Student: The target is an Asp23/Gls24 family envelope stress response protein from Aeromicrobium, possibly just one domain of it.

Target sequence: MDPGRRAVETREAGYVRVGERLVGAEGVQHVVLEVVRHGSDGVTLLLGRLHGDEVRELLRRELGPDEPVRVRVDVGPTT

Starting nanobody, numbered sequentially along the chain: QVQLQESGGGLVQAGGSLRLSCAASERTSSIKIMGWFRQGPGKEREFAAAIDLRLGIKYYADSVKGRFTISRDNDKNTVYLQMNSLKPDDTAVYYCAASRRSDYPGLFSEKNFQYWGQGTQVTVSS

Backbone model:
């Protein structure tokens, strides 16, 4: 398959937005529930670990502003 | 002004099921989250379930996980709470609630919800 338009992109953590889904090891996904920005020092994310469309666990993760994260680029839910 | 109307409450035996509905009587695109809170006799009102109307992401209190399912219709003006395997401890007034916010600190706090229904009684007999 040619991944010219991928379902997952790598972004710097500083560009992550509320509502996006992050993809981790073994395809585990987290939805971004809150972003707290610390200027150029980075971000704190409140994440919801997903099972299907259900949030099962909340966690906080602190990341540098240029730290790479994998983000799903699928369209959001239907409008 | 958004108005919320619950229906579907009633009396049911333990182990039974009920389906609650909540309809918004006025349309607005500004509602981001809809959900359900409940208040049992002598207890504080507590979160039960919510759905993000744009993202379709669902949240449940631990006390109802696996037994309750929140869903929405295609036009997103109505949400449902399917309650299965009901227990006497589920006896409560169930309130529909809606929020204009999508940033989630305190998602489970009632003060983050701006619109409330009048409540519908669910009574589960042993």
């Amino acid at each position: 398959m040619d991944p010219g338009r991928r379902a997952v992109e790598t972004r710097e953590a500083g560009y992550v937005r509320v509502g996006e889904r992050l993809v981790g090891a073994e395809g585990v996904q987290h939805v971004v529930l809150e972003v707290v920005r610390h200027g150029s020092d980075g971000v704190t994310l409140l994440l919801g670990r997903l099972h299907g469309d259900e949030v099962r666990e909340l966690l906080r993760r602190e990341l540098g502003p240029d730290e790479p994260v994998r983000v799903r680029v699928d369209v959001g839910p239907t409008t | 002004q958004v108005q919320l109307q619950e229906s579907g409450g009633g009396l049911v035996q333990a182990g039974g099921s009920l389906r609650l509905s909540c309809a918004a009587s006025e349309r607005t695109s500004s509602i981001k989250i809809m959900g359900w809170f409940r208040q049992g006799p002598g207890k504080e009102r507590e979160f039960a379930a919510a759905i993000d109307l744009r993202l379709g992401i669902k949240y449940y209190a631990d006390s109802v996980k696996g037994r309750f399912t929140i869903s929405r219709d295609n036009d997103k003006n109505t949400v449902y709470l399917q309650m299965n395997s009901l227990k006497p401890d589920d006896t409560a007034v169930y309130y529909c609630a809606a929020s204009r916010r999508s940033d989630y600190p305190g998602l489970f706090s009632e003060k983050n919800f701006q619109y409330w229904g009048q409540g519908t009684q669910v009574t589960v007999s042993s």

Tutor: All the structures and binding effects we discuss come from computer prediction, not from laboratory measurement.

Student: Would G56→S and K58→R in the binder's CDR2, with Y104→Q in CDR3, tighten or loosen the predicted grip?

Tutor: Loosen it. In the starting design, binder K58 forms backbone hydrogen bonds with target strand residue V55 and loop residue D53, plus a salt bridge to D53. Binder G56 grazes D53, and Y104 rests on target L33. The variant has no reliable pose, so I can't single out a culprit. The starting design remains our reference, the best so far.

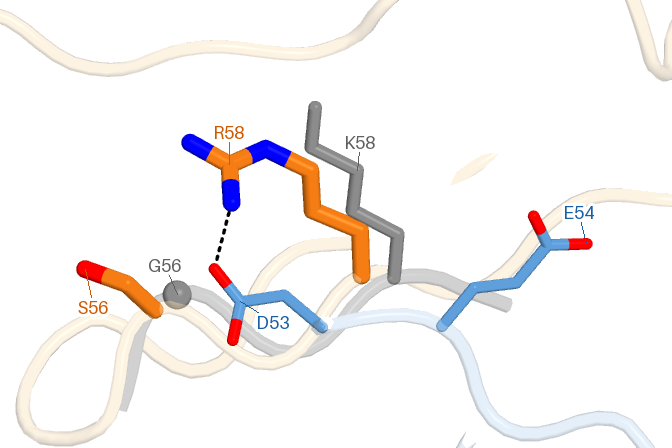
K58→R and G56→S near target D53 and E54, with old side chains gray, new ones orange and target residues blue. Only one of the repeated predictions is pictured each time, with dashes for its possible hydrogen bonds; the text follows the consensus of the predictions, so the two can differ.

Student: After F113→Y in CDR3, does predicted binding go down?

Tutor: No, it stays about level. Binder F113 makes no lasting target contact, so an added hydroxyl may matter little, though the variant's pose is uncertain. The mutation isn't kept.

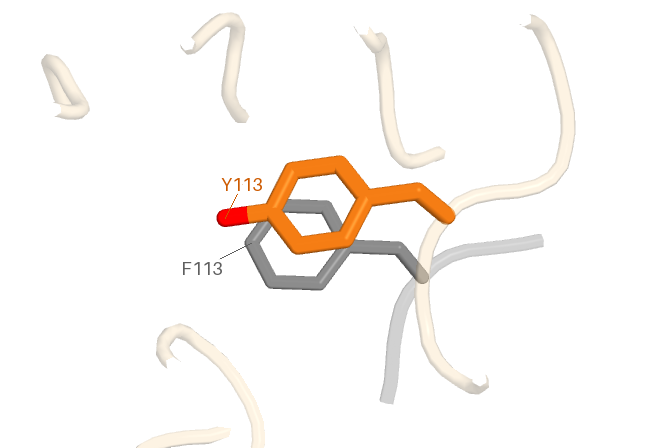
F113→Y, with no target residue close enough to draw.

Student: Gain, loss or no change from G56→Y, I57→H and Y59→M, all in CDR2?

Tutor: A predicted loss. In the reference, binder I57 lies against target V31, and Y59 against L33 and V55, all hydrophobic strand residues. Polar histidine may suit that surface poorly, or tyrosine may crowd the glycine's spot. With no dependable pose, both are guesses.

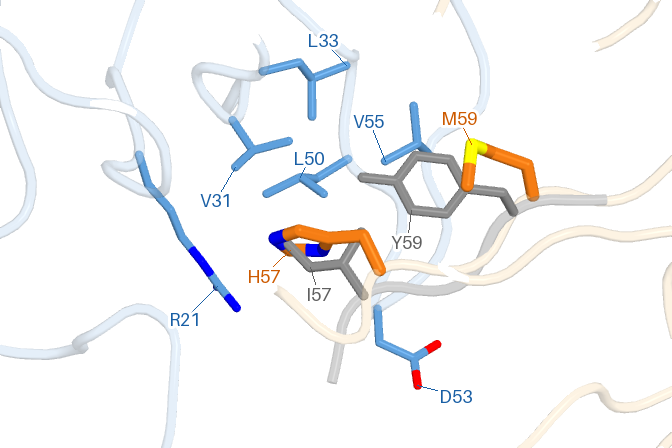
I57→H and Y59→M near target V31, L33 and V55.

Student: Would Y59→M alone tighten or loosen the modelled grip?

Tutor: Tighten it. Methionine keeps the tyrosine's contact with target V55 and gives up L33, while binder P105 gains a contact with target L46. Perhaps the flexible side chain lets CDR3 settle closer. This becomes the reference, and it suggests the previous loss came from the other two mutations.

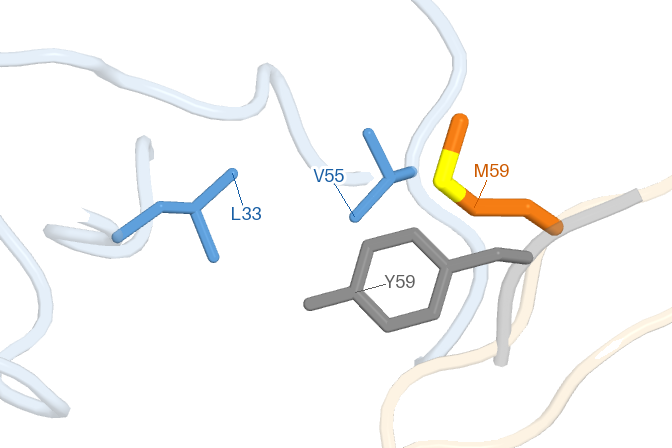
Y59→M beside target L33 and V55.

Student: Does D103→I in CDR3 lower predicted binding?

Tutor: Yes, it goes down. Binder D103 sits near target E34, another negative charge. Isoleucine removes that pairing but finds no stable contact of its own. The contacts don't explain the loss; possibly a branched, greasy residue suits this loop position poorly. We keep the reference.

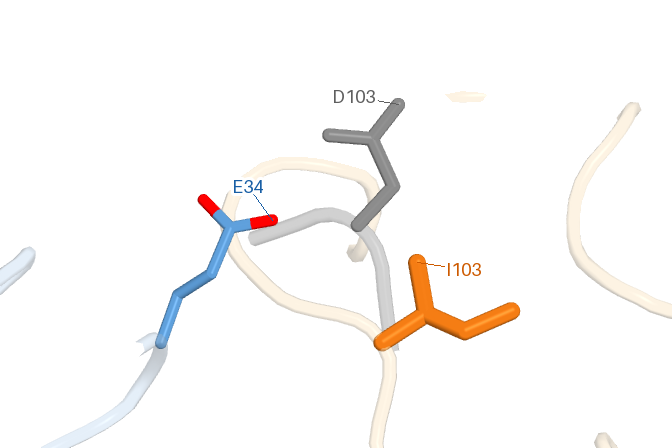
D103→I near target E34.

Student: Gain, loss or no change from G56→H with I57→W?

Tutor: A loss, the prediction says. Histidine only brushes target D53, as glycine does. Binder I57 touches both target V31 and V55, but tryptophan reaches only V31, and the pose moves. Binder L55 gains a backbone hydrogen bond to target R21, and M59 meets L33. However, binder L55, Y104 and P105 lose their packing on target G19, L33 and L46, respectively. The added bulk may push the binder off its seat.

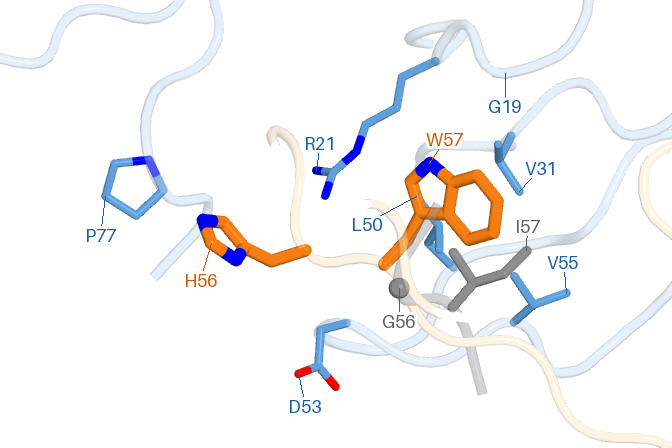
I57→W and G56→H near target V31, D53 and V55.

Student: Would Y104→N tighten or loosen the computed grip?

Tutor: Loosen it. The tyrosine lies on target L33, whereas asparagine merely skims E34. The binder shifts: its I57 reaches target L50, its L107 reaches L33, and its K65 hydrogen bonds to the backbone of target R56, but P105 leaves L46. Since this is a lone mutation, I infer that a small amide cannot replace the ring on that leucine. The reference stands.

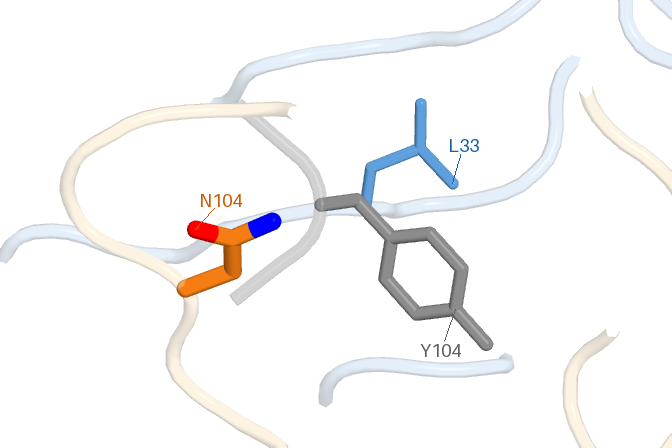
Y104→N near target L33, with the old binder laid onto the new pose.

Student: After I57→V and F113→Y, does predicted binding drop?

Tutor: No, it goes up instead. Valine, one carbon smaller, holds on to target V55 but not V31. Binder position 113 stays clear of the target either way. F113→Y alone makes little difference in the earlier round, so valine is the likelier source, though the contacts show no obvious reason. Both mutations enter the reference.

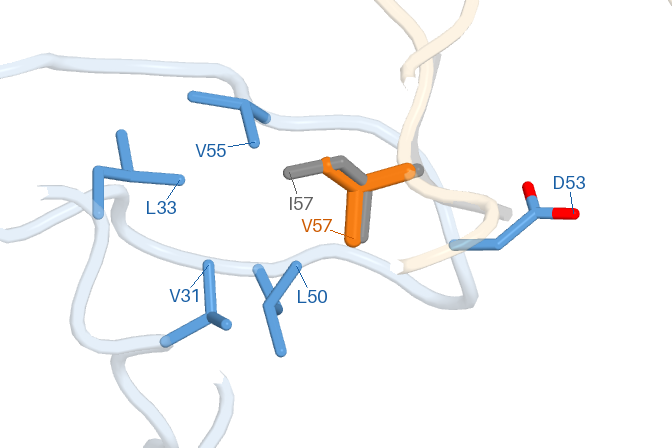
I57→V among target V31, L33, L50, D53 and V55.

Student: Gain, loss or no change from L55→R in CDR2 and P105→A in CDR3?

Tutor: A large predicted loss. Binder L55 covers target G19, where the lack of a side chain leaves the strand open to close packing, and P105 sits on target L46. Arginine brings charge to the first spot, while alanine removes a ring that stiffens the loop. Either could hurt, and no trustworthy pose emerges.

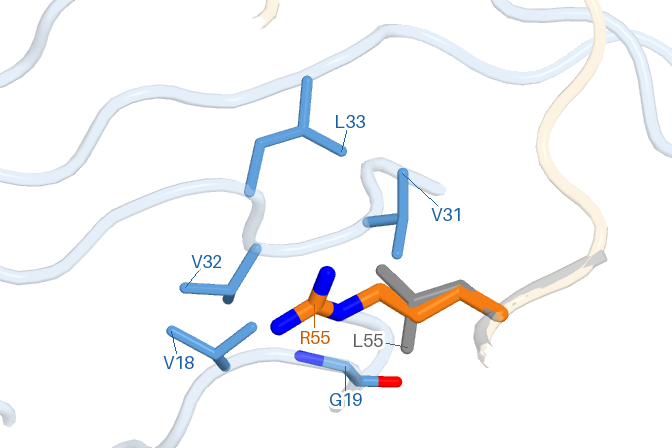
L55→R near target V18, G19 and V31, with the variant laid onto the earlier design's pose.

Student: Would L55→F, G56→Y and Y104→H tighten or loosen the predicted grip?

Tutor: Loosen it greatly. The reference has binder L55 on target G19, G56 just reaching D53, and Y104 on target L33 and L58. Two adjacent aromatic rings might overcrowd CDR2, but the variant can't be placed with confidence, and the histidine can't be judged separately.

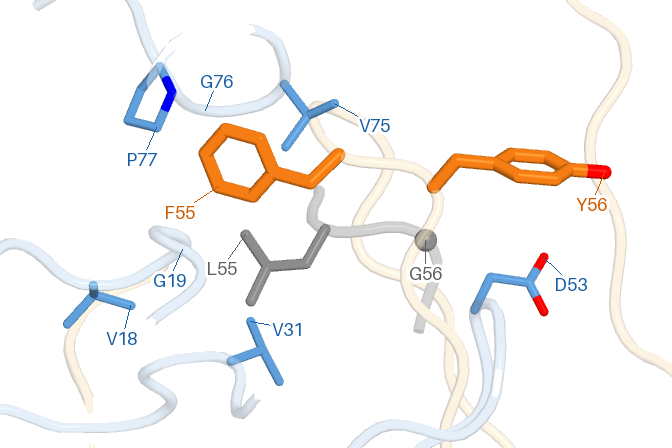
L55→F and G56→Y near target G19, V31 and D53.

Student: With G56→D and Y104→R, does modelled binding fall?

Tutor: Yes, steeply. Aspartate would put a negative charge near target D53, and arginine would replace a ring with a charged chain on target L33 and L58. Both look like poor matches, although there is no firm pose to confirm either. The reference is unchanged.

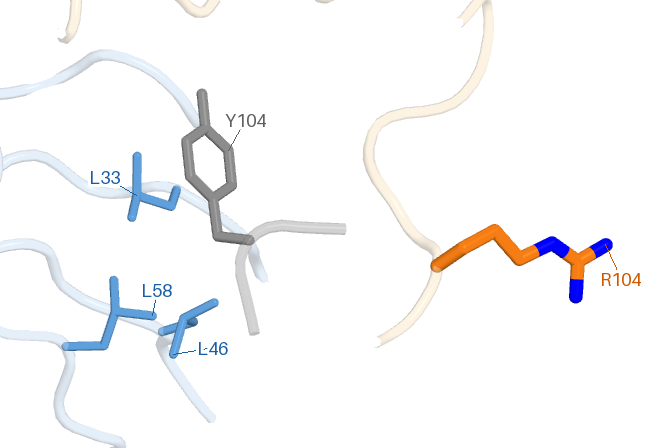
Y104→R near target L33, L46 and L58, with the variant laid onto the earlier design's pose.

Student: Gain, loss or no change from M59→Y, D103→N and Y104→H?

Tutor: A predicted gain. The restored tyrosine touches target V55, as methionine does. Asparagine makes no lasting contact, but it removes the negative charge near target E34 while staying polar, unlike isoleucine. Histidine keeps a ring on target L33, though it gives up L58, and binder V57 now reaches target V31 as well. No mutation can claim the credit alone, and methionine's earlier advantage may depend on its neighbours. All three join the reference.

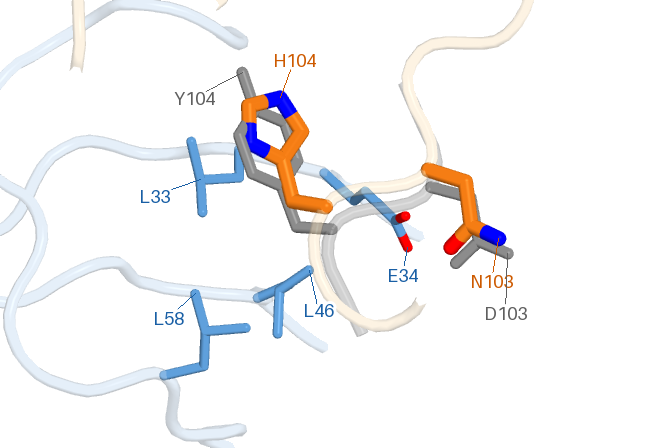
Y104→H and D103→N near target L33, E34, L46 and L58.

Student: Would R54→Y and V57→L in CDR2, with H104→K, tighten or loosen the computed grip?

Tutor: Loosen it, by a lot. Binder position 54 trades a faint touch on target V18 for faint ones on P77 and T78. Leucine keeps target V31 and V55 and adds D53. Lysine stays on target L33 and adds a backbone hydrogen bond to E34. Yet binder framework residue K65 loses its salt bridge with target E54. That may contribute, but the contacts hardly explain so large a drop. New contacts need not mean a better design.

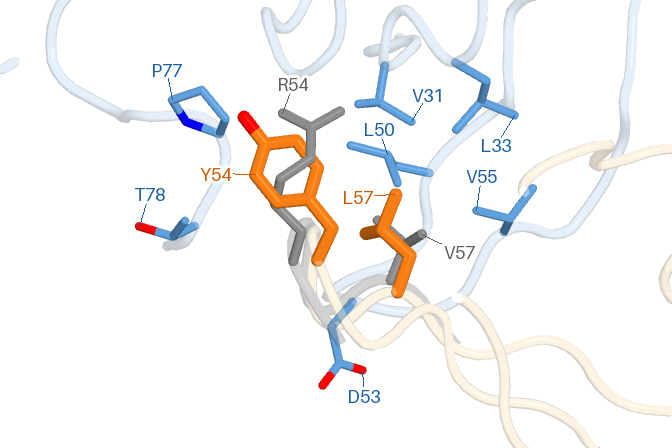
V57→L and R54→Y near target V31, D53, V55, P77 and T78.

Student: After L55→M, V57→N and Y59→R, does predicted binding go down?

Tutor: Yes, far down. In the reference these three CDR2 residues cover target G19, V31 and V55. Asparagine and arginine would bring polar and charged groups onto the valines, a plausible cause, but the pose is too uncertain to tell. We discard all three.

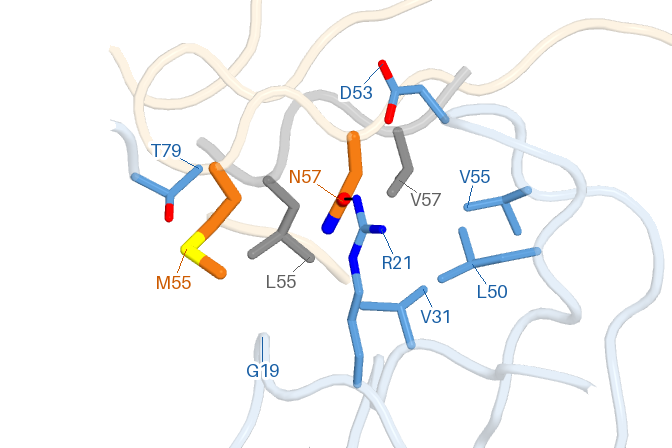
V57→N and L55→M near target G19, V31 and V55.

Student: Gain, loss or no change from R54→S, along with L107→V and N112→L in CDR3?

Tutor: No real change is predicted. Serine gives up the arginine's marginal contact with target V18, and binder positions 107 and 112 have no regular target contact before or after. These seem peripheral, and the reference stays.

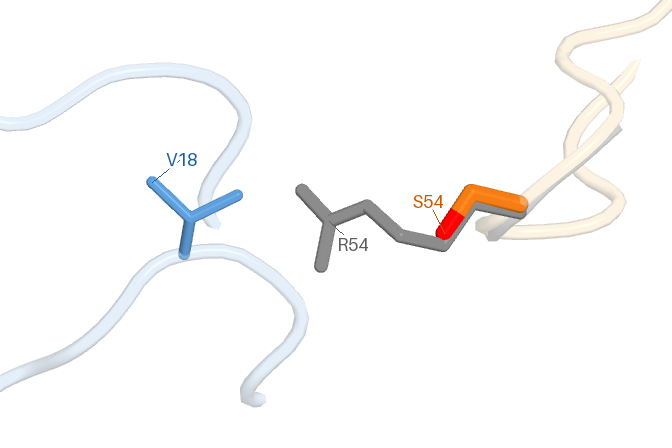
R54→S near target V18.

Student: Would R100→S and S109→T in CDR3 tighten or loosen the modelled grip?

Tutor: Neither, likely. Neither the old nor the new side chains engage the target consistently, which may be why even removing a charge matters little. They aren't carried forward.

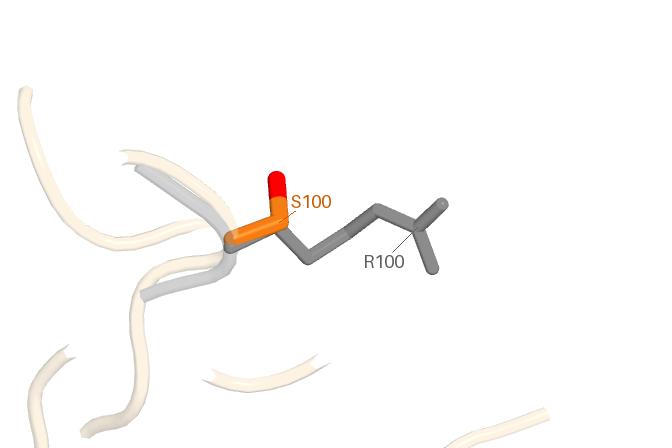
R100→S, with no target residue near enough to show.

Student: Does F108→M in CDR3 reduce predicted binding?

Tutor: No, it stays about level. One hydrophobic side chain replaces another, and neither settles against the target. We keep the phenylalanine.

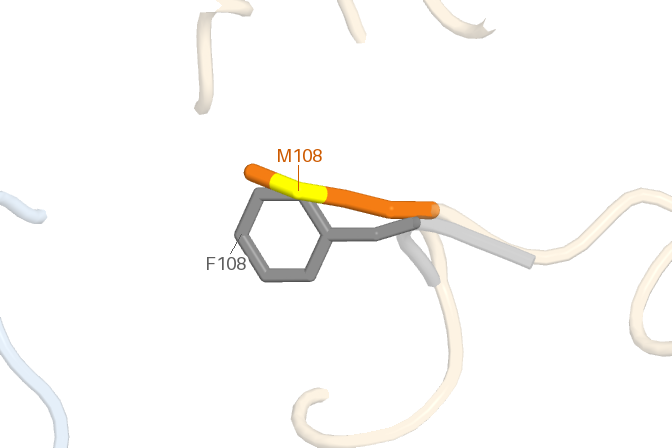
F108→M, with no target residue within drawing range.

Student: Gain, loss or no change from F108→M together with S109→T?

Tutor: Essentially no predicted change. Both binder positions still lack a stable target contact, and pairing the mutations reveals no benefit. The reference holds.

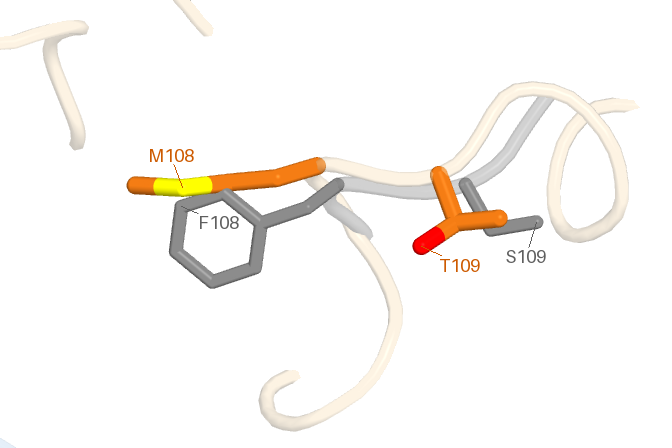
F108→M and S109→T, with no target residue close enough to appear.

Student: Which design comes out best overall?

Tutor: The reference from the round with M59→Y, D103→N and Y104→H. It differs from the start by I57→V, D103→N, Y104→H and F113→Y, with position 59 back at tyrosine. It is predicted to bind far better than the start, though confidence in its interface is only moderate.

Final sequence: QVQLQESGGGLVQAGGSLRLSCAASERTSSIKIMGWFRQGPGKEREFAAAIDLRLGVKYYADSVKGRFTISRDNDKNTVYLQMNSLKPDDTAVYYCAASRRSNHPGLFSEKNYQYWGQGTQVTVSS

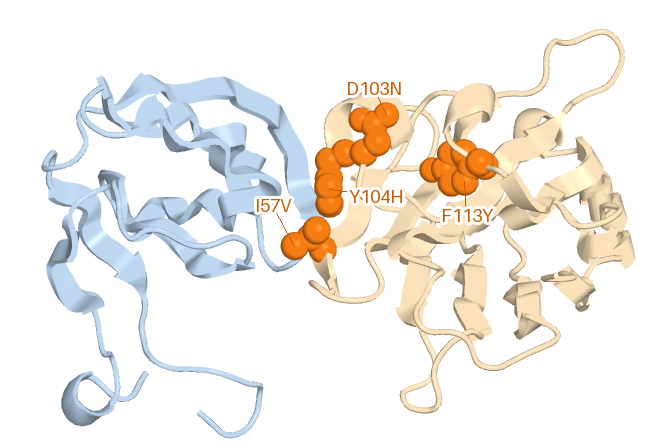
The whole final complex, with the target pale blue, the binder pale orange and side chains that differ from the start as orange spheres.

Student: So what does this target want from a binder?

Tutor: The predictions favor hydrophobic packing on its strands, with polar anchors alongside. In CDR2, that means leucine at 55 on target G19, a compact valine at 57 on target V31 and V55, and tyrosine or methionine at 59 on target V55. Binder K58 supplies backbone hydrogen bonds to target D53 and V55, plus a salt bridge to D53. From the framework, Y60 packs against target E54 and K65 pairs with its charge.

In CDR3, they favor a ring at 104, histidine or tyrosine, on target L33, and proline at 105 on target L46 and L58. Neutral, polar asparagine at 103 appears to suit the neighbourhood of target E34. Changes tried at binder 100, 107, 108, 109 and 112 make little predicted difference.

They argue against isoleucine at 103 and asparagine at 104, each tested alone. Replacing binder L55 or G56, putting larger or polar residues at 57, and placing a positive charge at 59 or 104 also look unfavorable, though that evidence comes only from combined mutations.